Q: The target is glutaredoxin from Actinomycetes: MPESAGTGRAVTLLVRERCHLCDVALAEVREVCGELGVPWSTEDVDADPEQRAEYGDRVPVILVDGVEHGYWKVEPDRLRAALTR

The starting minibinder is: SNYKRFDNVTERDIREFAEYAIRLIGGENGRKLAEAEEKFVEFILYIVEVVDERYLDEPEEYIASFLRRNGVSNRAAREVGKAFKEMIKRKLAQ

A model of the two together, with the target as the first chain:
């Protein structure tokens, strides 16, 4: 399986060290994805130069199935809608 | 408790700050911020709600990053970020 083990959706939260806003977003992603049974993970944007160049100016970034869903603030209802479609 | 110090930053304060920032940086930079003013106010409202007073340097950078993404020059964006930090510090001292 080249993608996540689930049957559809996966969430990646791009974060940075010493990032309070990232901690808030992580708690929101954990809650929504836990409720829906959607696999999720975090990645350090600074560990990959391409990710840092692409996303480093707006961390935290929420990716749904590798596609940018939002940044800075997790909007739980909007995320739920994206994950249950 | 310590988390309540941001409680005295009101939406009115934030709107006044946004107008001040637009005038502070002026010119094309000011016009670009004015075009994004409502998004800017909403962003600041979120920041002051969730960010701990101990992390004043993070909001400074978040503000600058928001402005850069809205077409404001790096220098002007940093100037507004610093002004925001000073406004927050004055509020926390009250």
């Amino acid at each position: 399986m080249p993608e996540s083990a689930g049957t559809g959706r996966a969430v990646t939260l791009l974060v940075r060290e010493r990032c309070h806003l990232c901690d808030v977003a992580l708690a929101e992603v954990r809650e929504v994805c836990g409720e829906l049974g959607v696999p999720w993970s975090t990645e350090d944007v600074d560990a990959d130069p391409e990710q840092r160049a692409e996303y480093g100016d707006r961390v935290p970034v929420i990716l749904v199935d590798g596609v940018e869903h939002g940044y800075w603030k997790v909007e739980p209802d909007r995320l739920r809608a994206a994950l249950t479609r | 408790s310590n988390y309540k110090r941001f409680d005295n930053v009101t939406e009115r304060d934030i709107r006044e700050f946004a107008e001040y920032a637009i005038r502070l940086i002026g010119g094309e930079n000011g016009r670009k911020l004015a075009e994004a003013e409502e998004k800017f106010v909403e962003f600041i409202l979120y920041i002051v709600e969730v960010v701990d007073e101990r992390y004043l340097d993070e909001p400074e950078e978040y503000i600058a990053s928001f402005l850069r993404r809205n077409g404001v020059s790096n220098r002007a964006a940093r100037e507004v970020g610093k002004a925001f930090k000073e406004m927050i510090k004055r509020k926390l001292a009250q």

A: All structures and binding outcomes here are computed, not measured.

Q: What does changing the binder's phenylalanine 43 to methionine, valine 51 to histidine and glutamate 58 to serine do?

A: Predicted binding falls sharply. In the start, Phe43 rests on target Trp72, Val51 on target His20, and Glu58 hydrogen-bonds to that histidine's backbone. The variant has no reliable placement, and no single replacement can be blamed.

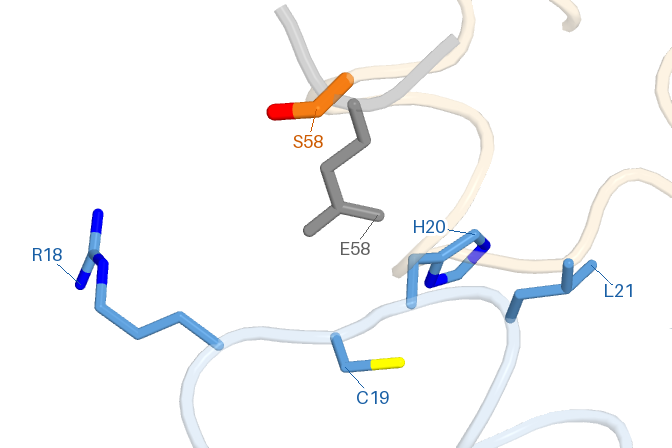
Glutamate 58 to serine, overlaid on the earlier pose by target Cys19 and His20, with the old side chain gray, the new orange and target residues blue. Only one of the repeated predictions is pictured each time, with dashes for its possible hydrogen bonds; only those that persist from model to model count as bonds in the text.

Q: Do tyrosine 46 to glutamine and glutamate 58 to tyrosine make the binder stick better?

A: No, modelled binding is far worse, with no dependable pose. Glutamine may cover target Leu21 and Lys73 less well than Tyr46, and a bulky ring may not reproduce Glu58's hydrogen bond.

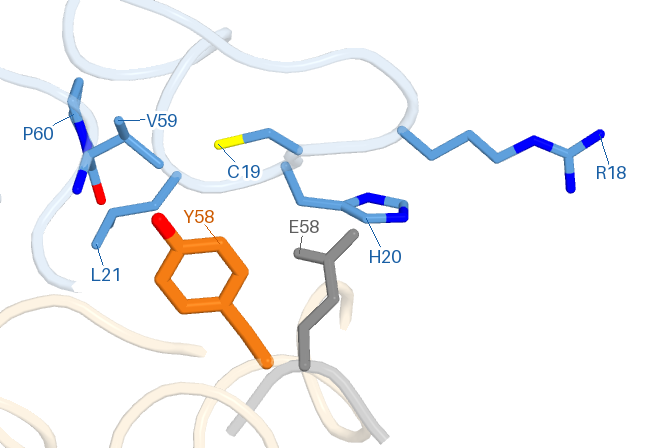
Glutamate 58 to tyrosine, near target Cys19, His20 and Leu21.

Q: Is the target held less tightly after valine 51 to glutamate and phenylalanine 66 to tyrosine?

A: Yes, far less tightly in the prediction, so the start remains the running best. Val51 meets target His20 and Phe66 meets target Trp72. Added polarity may suit these contacts poorly, though the new geometry is uncertain.

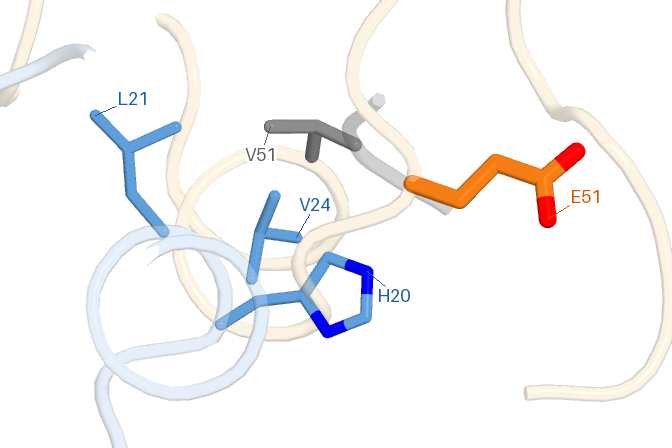
Valine 51 to glutamate, overlaid on the earlier pose by target His20, Leu21 and Val24.

Q: What follows from valine 51 to tyrosine, serine 65 to alanine and arginine 69 to valine?

A: Much stronger predicted binding makes this the running best. Val69 still touches target Asp57 and Trp72 but removes a positive charge beside target Arg58. Binder Arg68 takes over the salt bridge to Asp57, and Ala65 packs against that aspartate, which serine only grazed. Relieved repulsion may contribute, although no replacement is isolated. Tyr51 merely brushes target His20, and binder Glu58 loses its contacts.

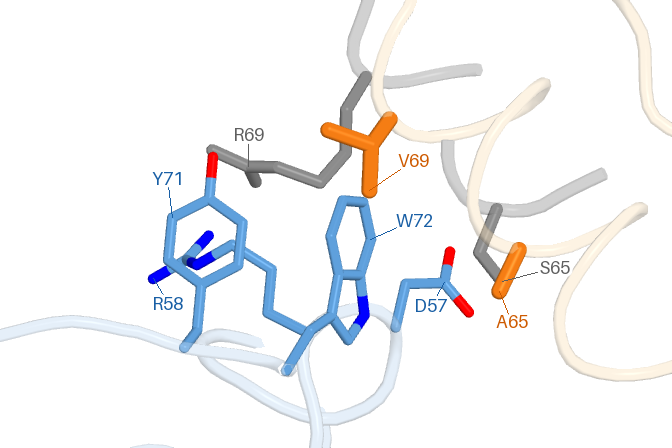
Arginine 69 to valine and serine 65 to alanine, near target Asp57, Arg58 and Trp72.

Q: Do phenylalanine 43 to lysine and tyrosine 46 to tryptophan improve on that?

A: No, computed binding is far worse. Both original rings touch target Leu21, and Phe43 also meets target Trp72. A charge and a larger ring may disturb this packing, but there is no trustworthy pose to confirm it.

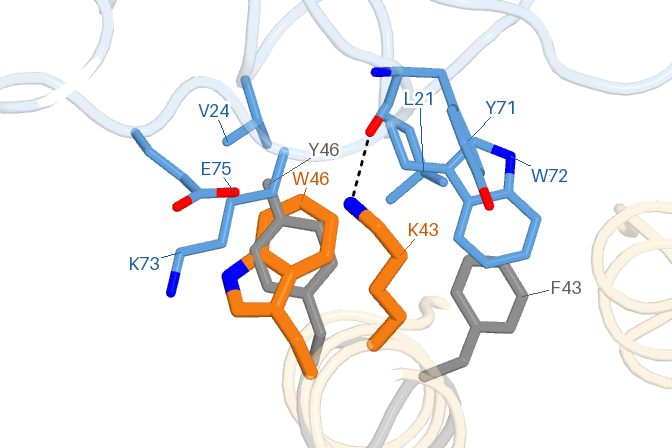
Tyrosine 46 to tryptophan and phenylalanine 43 to lysine, near target Leu21, Trp72 and Lys73.

Q: Is binding weaker after isoleucine 47 to leucine and tyrosine 55 to leucine?

A: Yes, it is predicted to weaken. Leu47 gains contact with target Leu21, but Leu55 loses the tyrosine's packing against target His20. Binder Tyr62 also gives up a hydrogen bond to the target backbone, and Ala65 leaves target Asp57.

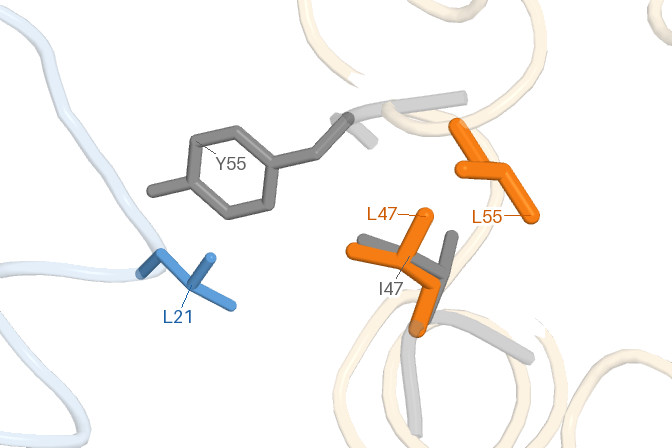
Tyrosine 55 to leucine and isoleucine 47 to leucine, with target Leu21 and the old binder overlaid on the new pose.

Q: What does tyrosine 55 to leucine do alone?

A: It greatly reduces predicted binding and leaves the placement unresolved. This suggests that Tyr55's flat ring against target His20 matters, and that Leu47 cushions its loss in the previous design.

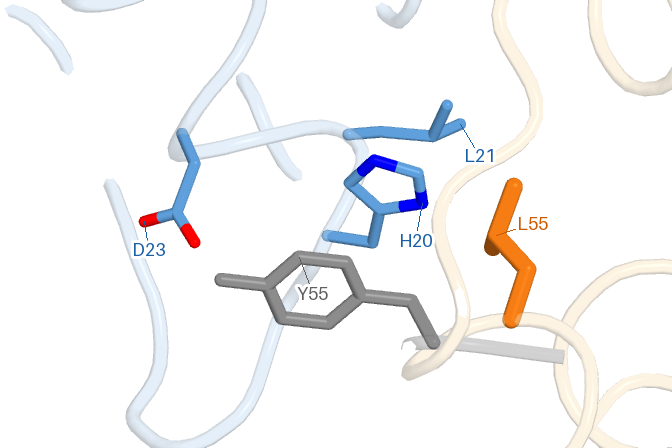
Tyrosine 55 to leucine, overlaid on the earlier pose by target His20, Leu21 and Asp23.

Q: Do tyrosine 46 to aspartate and valine 69 to phenylalanine strengthen binding?

A: No, expected binding is far weaker, without a convincing pose. Short, charged aspartate probably cannot replace a ring against target Leu21, even with target Lys73 nearby. The extra bulk at 69 cannot be judged separately.

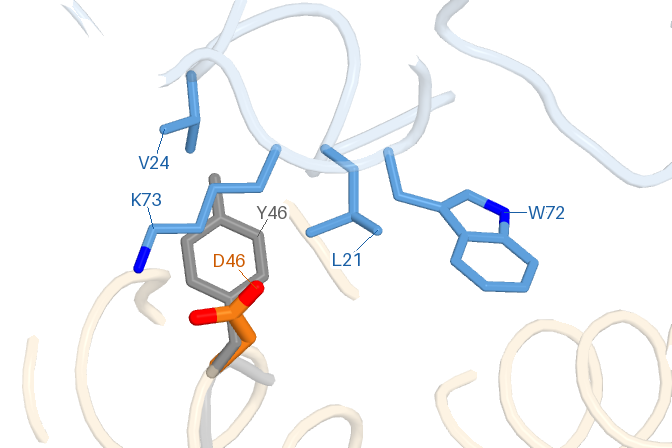
Tyrosine 46 to aspartate, overlaid on the earlier pose by target Leu21 and Lys73.

Q: Does the grip loosen with isoleucine 44 to methionine and tyrosine 62 to asparagine?

A: No, it is predicted to tighten greatly, and both replacements carry forward. Neither side chain at 44 steadily touches the target. Asn62 loses the tyrosine's hydrogen bonds to the backbone of target His20 and Leu21, but binder Tyr51 now reaches that leucine and Glu58 regains its bond to the histidine's backbone. A smaller residue may let its neighbours settle, though the contacts do not fully explain the gain.

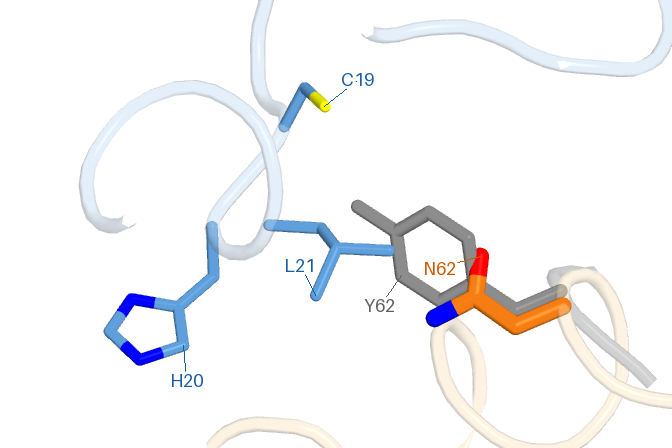
Tyrosine 62 to asparagine, near target Cys19, His20 and Leu21.

Q: What is the effect of arginine 68 to histidine and valine 69 to asparagine?

A: Modelled binding declines. His68 loses the salt bridge to target Asp57, while Asn69 keeps target Trp72 but also leaves the aspartate. That double loss plausibly explains the decline.

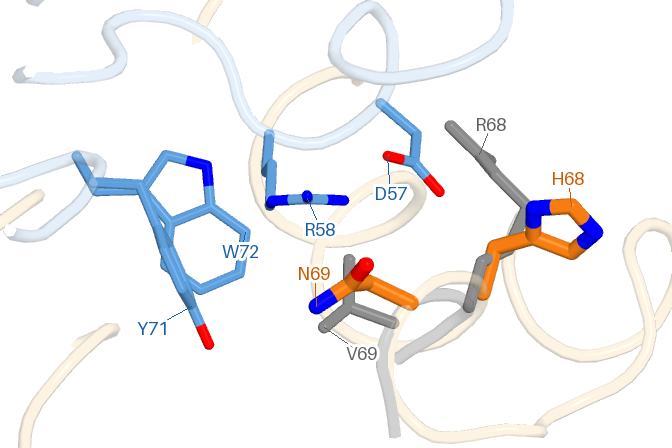
Valine 69 to asparagine and arginine 68 to histidine, near target Asp57 and Trp72.

Q: Does the binder stick better with tyrosine 55 to glutamine and valine 69 to phenylalanine?

A: No, predicted binding is worse. Gln55 still touches target His20, and Phe69 trades target Asp57 for Arg58 and Tyr71 while keeping Trp72. Other contacts are gained too, so the cause is unclear.

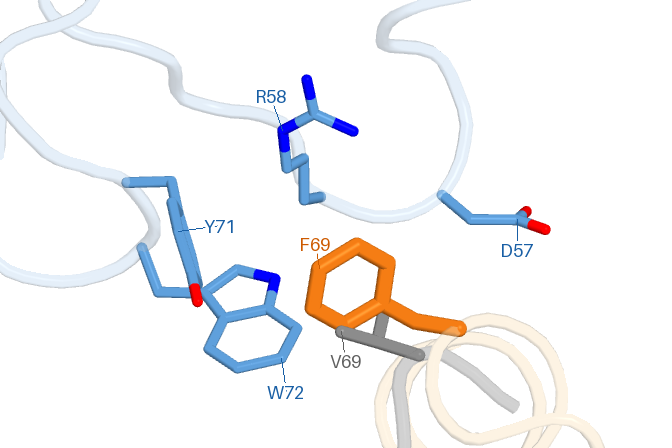
Valine 69 to phenylalanine, near target Asp57, Arg58, Tyr71 and Trp72.

Q: Is the target bound less tightly after isoleucine 88 to leucine?

A: No, more tightly in the prediction, making this the running best. Position 88 lies in the binder's fourth helix, with no steady target contact before or after, so contacts do not explain the gain.

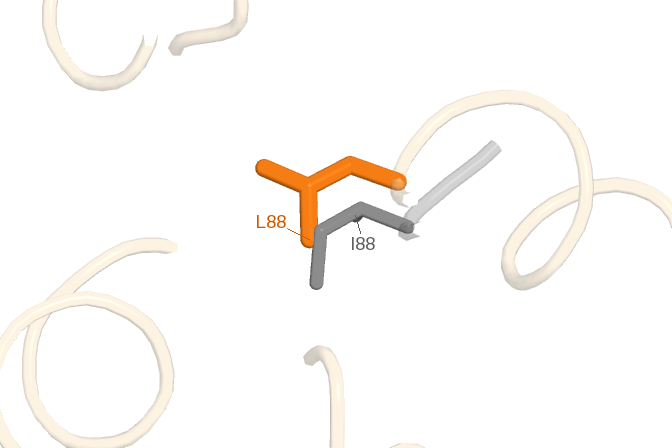
Isoleucine 88 to leucine, with no target residue close enough to draw.

Q: What comes of tyrosine 46 to lysine, tyrosine 51 to leucine and asparagine 62 to leucine?

A: Computed binding drops steeply, and no clear pose emerges. Both tyrosines lie against target Leu21, which Asn62 hardly reaches, and Tyr51 also hydrogen-bonds to its backbone. Removing both rings may leave that hydrophobic patch poorly covered.

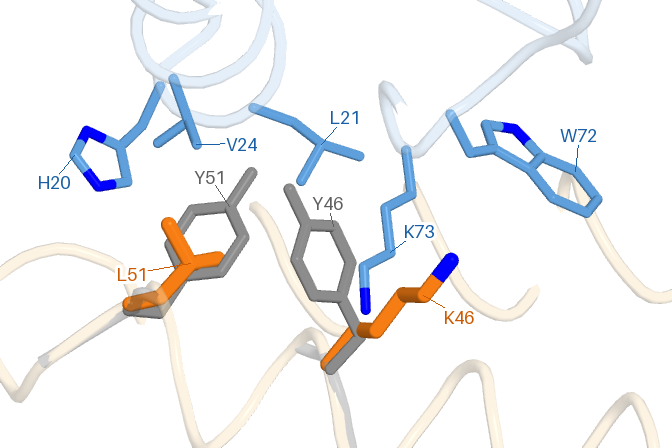
Tyrosine 46 to lysine and tyrosine 51 to leucine, overlaid on the earlier pose by target His20, Leu21 and Lys73.

Q: Do alanine 65 to lysine and arginine 68 to isoleucine improve binding?

A: No, predicted binding stays roughly level, and the running best stands. Lys65 forms a salt bridge to target Asp57 as position 68 loses one, so one positive charge appears to substitute for the other.

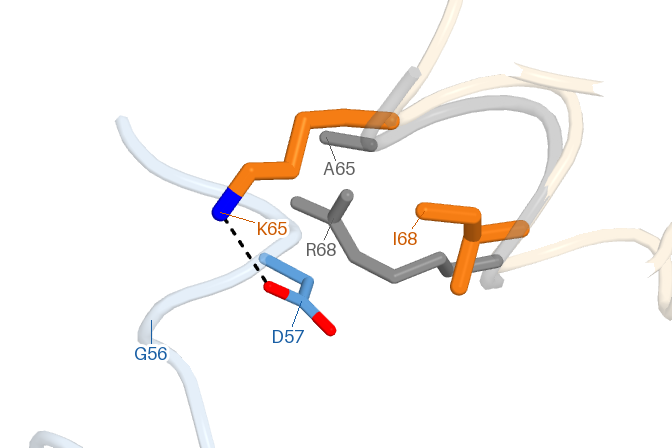
Alanine 65 to lysine and arginine 68 to isoleucine, near target Gly56 and Asp57.

Q: Does binding weaken with valine 50 to lysine, glutamate 58 to arginine and phenylalanine 66 to tryptophan?

A: Yes, the predicted loss is large, and the placement is uncertain. Arginine's side chain cannot accept Glu58's hydrogen bond from the target His20 backbone. Lysine adds charge where Val50 meets target Val24, and tryptophan adds bulk where Phe66 meets target Trp72. Any of these could contribute.

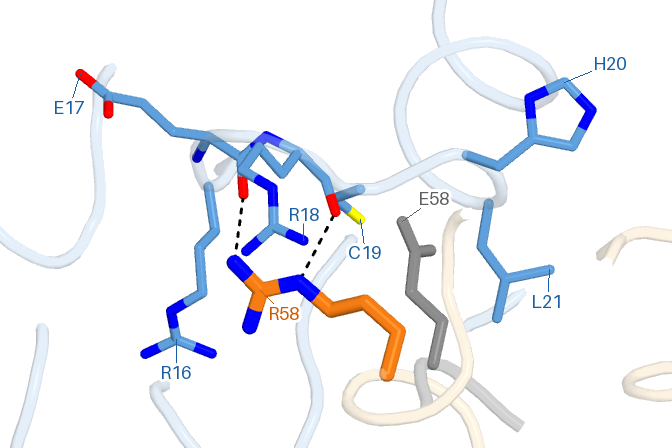
Glutamate 58 to arginine, near target Arg18, Cys19 and His20.

Q: What happens with tyrosine 46 to histidine and asparagine 62 to aspartate?

A: Modelled binding is much weaker. The binder shifts, with His46 touching target Trp72 instead of Leu21 and Lys73. Asp62 hydrogen-bonds to the backbone of target His20 and Leu21, but binder Val50, Tyr51 and Tyr55 lose their contacts with that histidine. The new polar contacts apparently do not compensate.

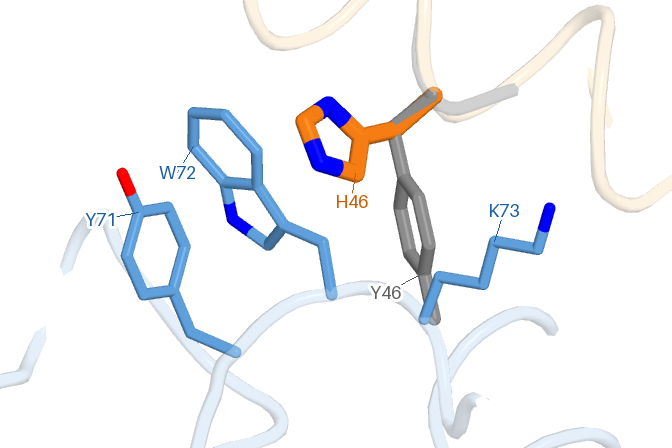
Tyrosine 46 to histidine, near target Tyr71, Trp72 and Lys73, with the old binder overlaid on the new pose.

Q: Do tyrosine 46 to phenylalanine and tyrosine 51 to phenylalanine make the binder stick better?

A: Yes, predicted binding improves, and both are kept. Phe46 still covers target Leu21 and Lys73, and Phe51 covers target His20 and Leu21. Tyr51's hydrogen bond disappears, but binder Glu58 gains one to the target Leu21 backbone, and Tyr55 gains one to target His20. The rings seem to matter more than their hydroxyls.

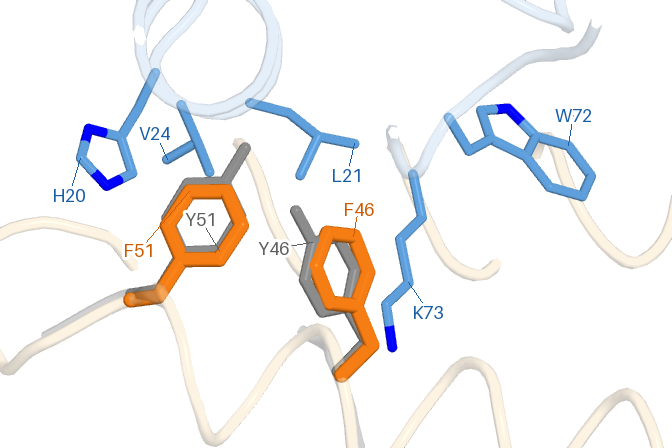
Tyrosine 46 to phenylalanine and tyrosine 51 to phenylalanine, near target His20, Leu21 and Lys73.

Q: Which design is best overall?

A: That one, with a confidently modelled interface and far better predicted binding than the start. It carries Met44, Phe46, Phe51, Asn62, Ala65, Val69 and Leu88.

Its sequence is: SNYKRFDNVTERDIREFAEYAIRLIGGENGRKLAEAEEKFVEFMLFIVEVFDERYLDEPEENIAAFLRVNGVSNRAAREVGKAFKEMLKRKLAQ

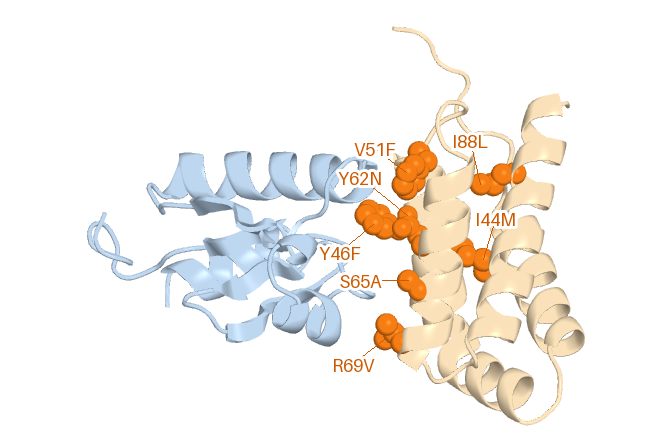
The whole final complex, with the target pale blue, the binder pale orange and side chains that differ from the start as orange spheres.

Q: What does this target want from a binder?

A: Around target His20 and Leu21, the predictions favor binder rings: phenylalanine at 46 and 51, and tyrosine at 55. Binder Glu58 accepts hydrogen bonds from the target backbone there, Ile47 and Val50 add nonpolar packing, and a small, neutral asparagine at 62 may leave them room.

Around target Trp72, they favor binder Phe43, Phe66 and a compact valine at 69. Target Asp57 appears to want a positive partner at binder position 68 or 65, rather than at 69 beside target Arg58.

They disfavor losing the binder's ring at 55, replacing Glu58, or putting a charged, strongly polar or oversized side chain at 46. Only the leucine replacements at 55 and 88 appear alone, so the other preferences are inferred from combinations.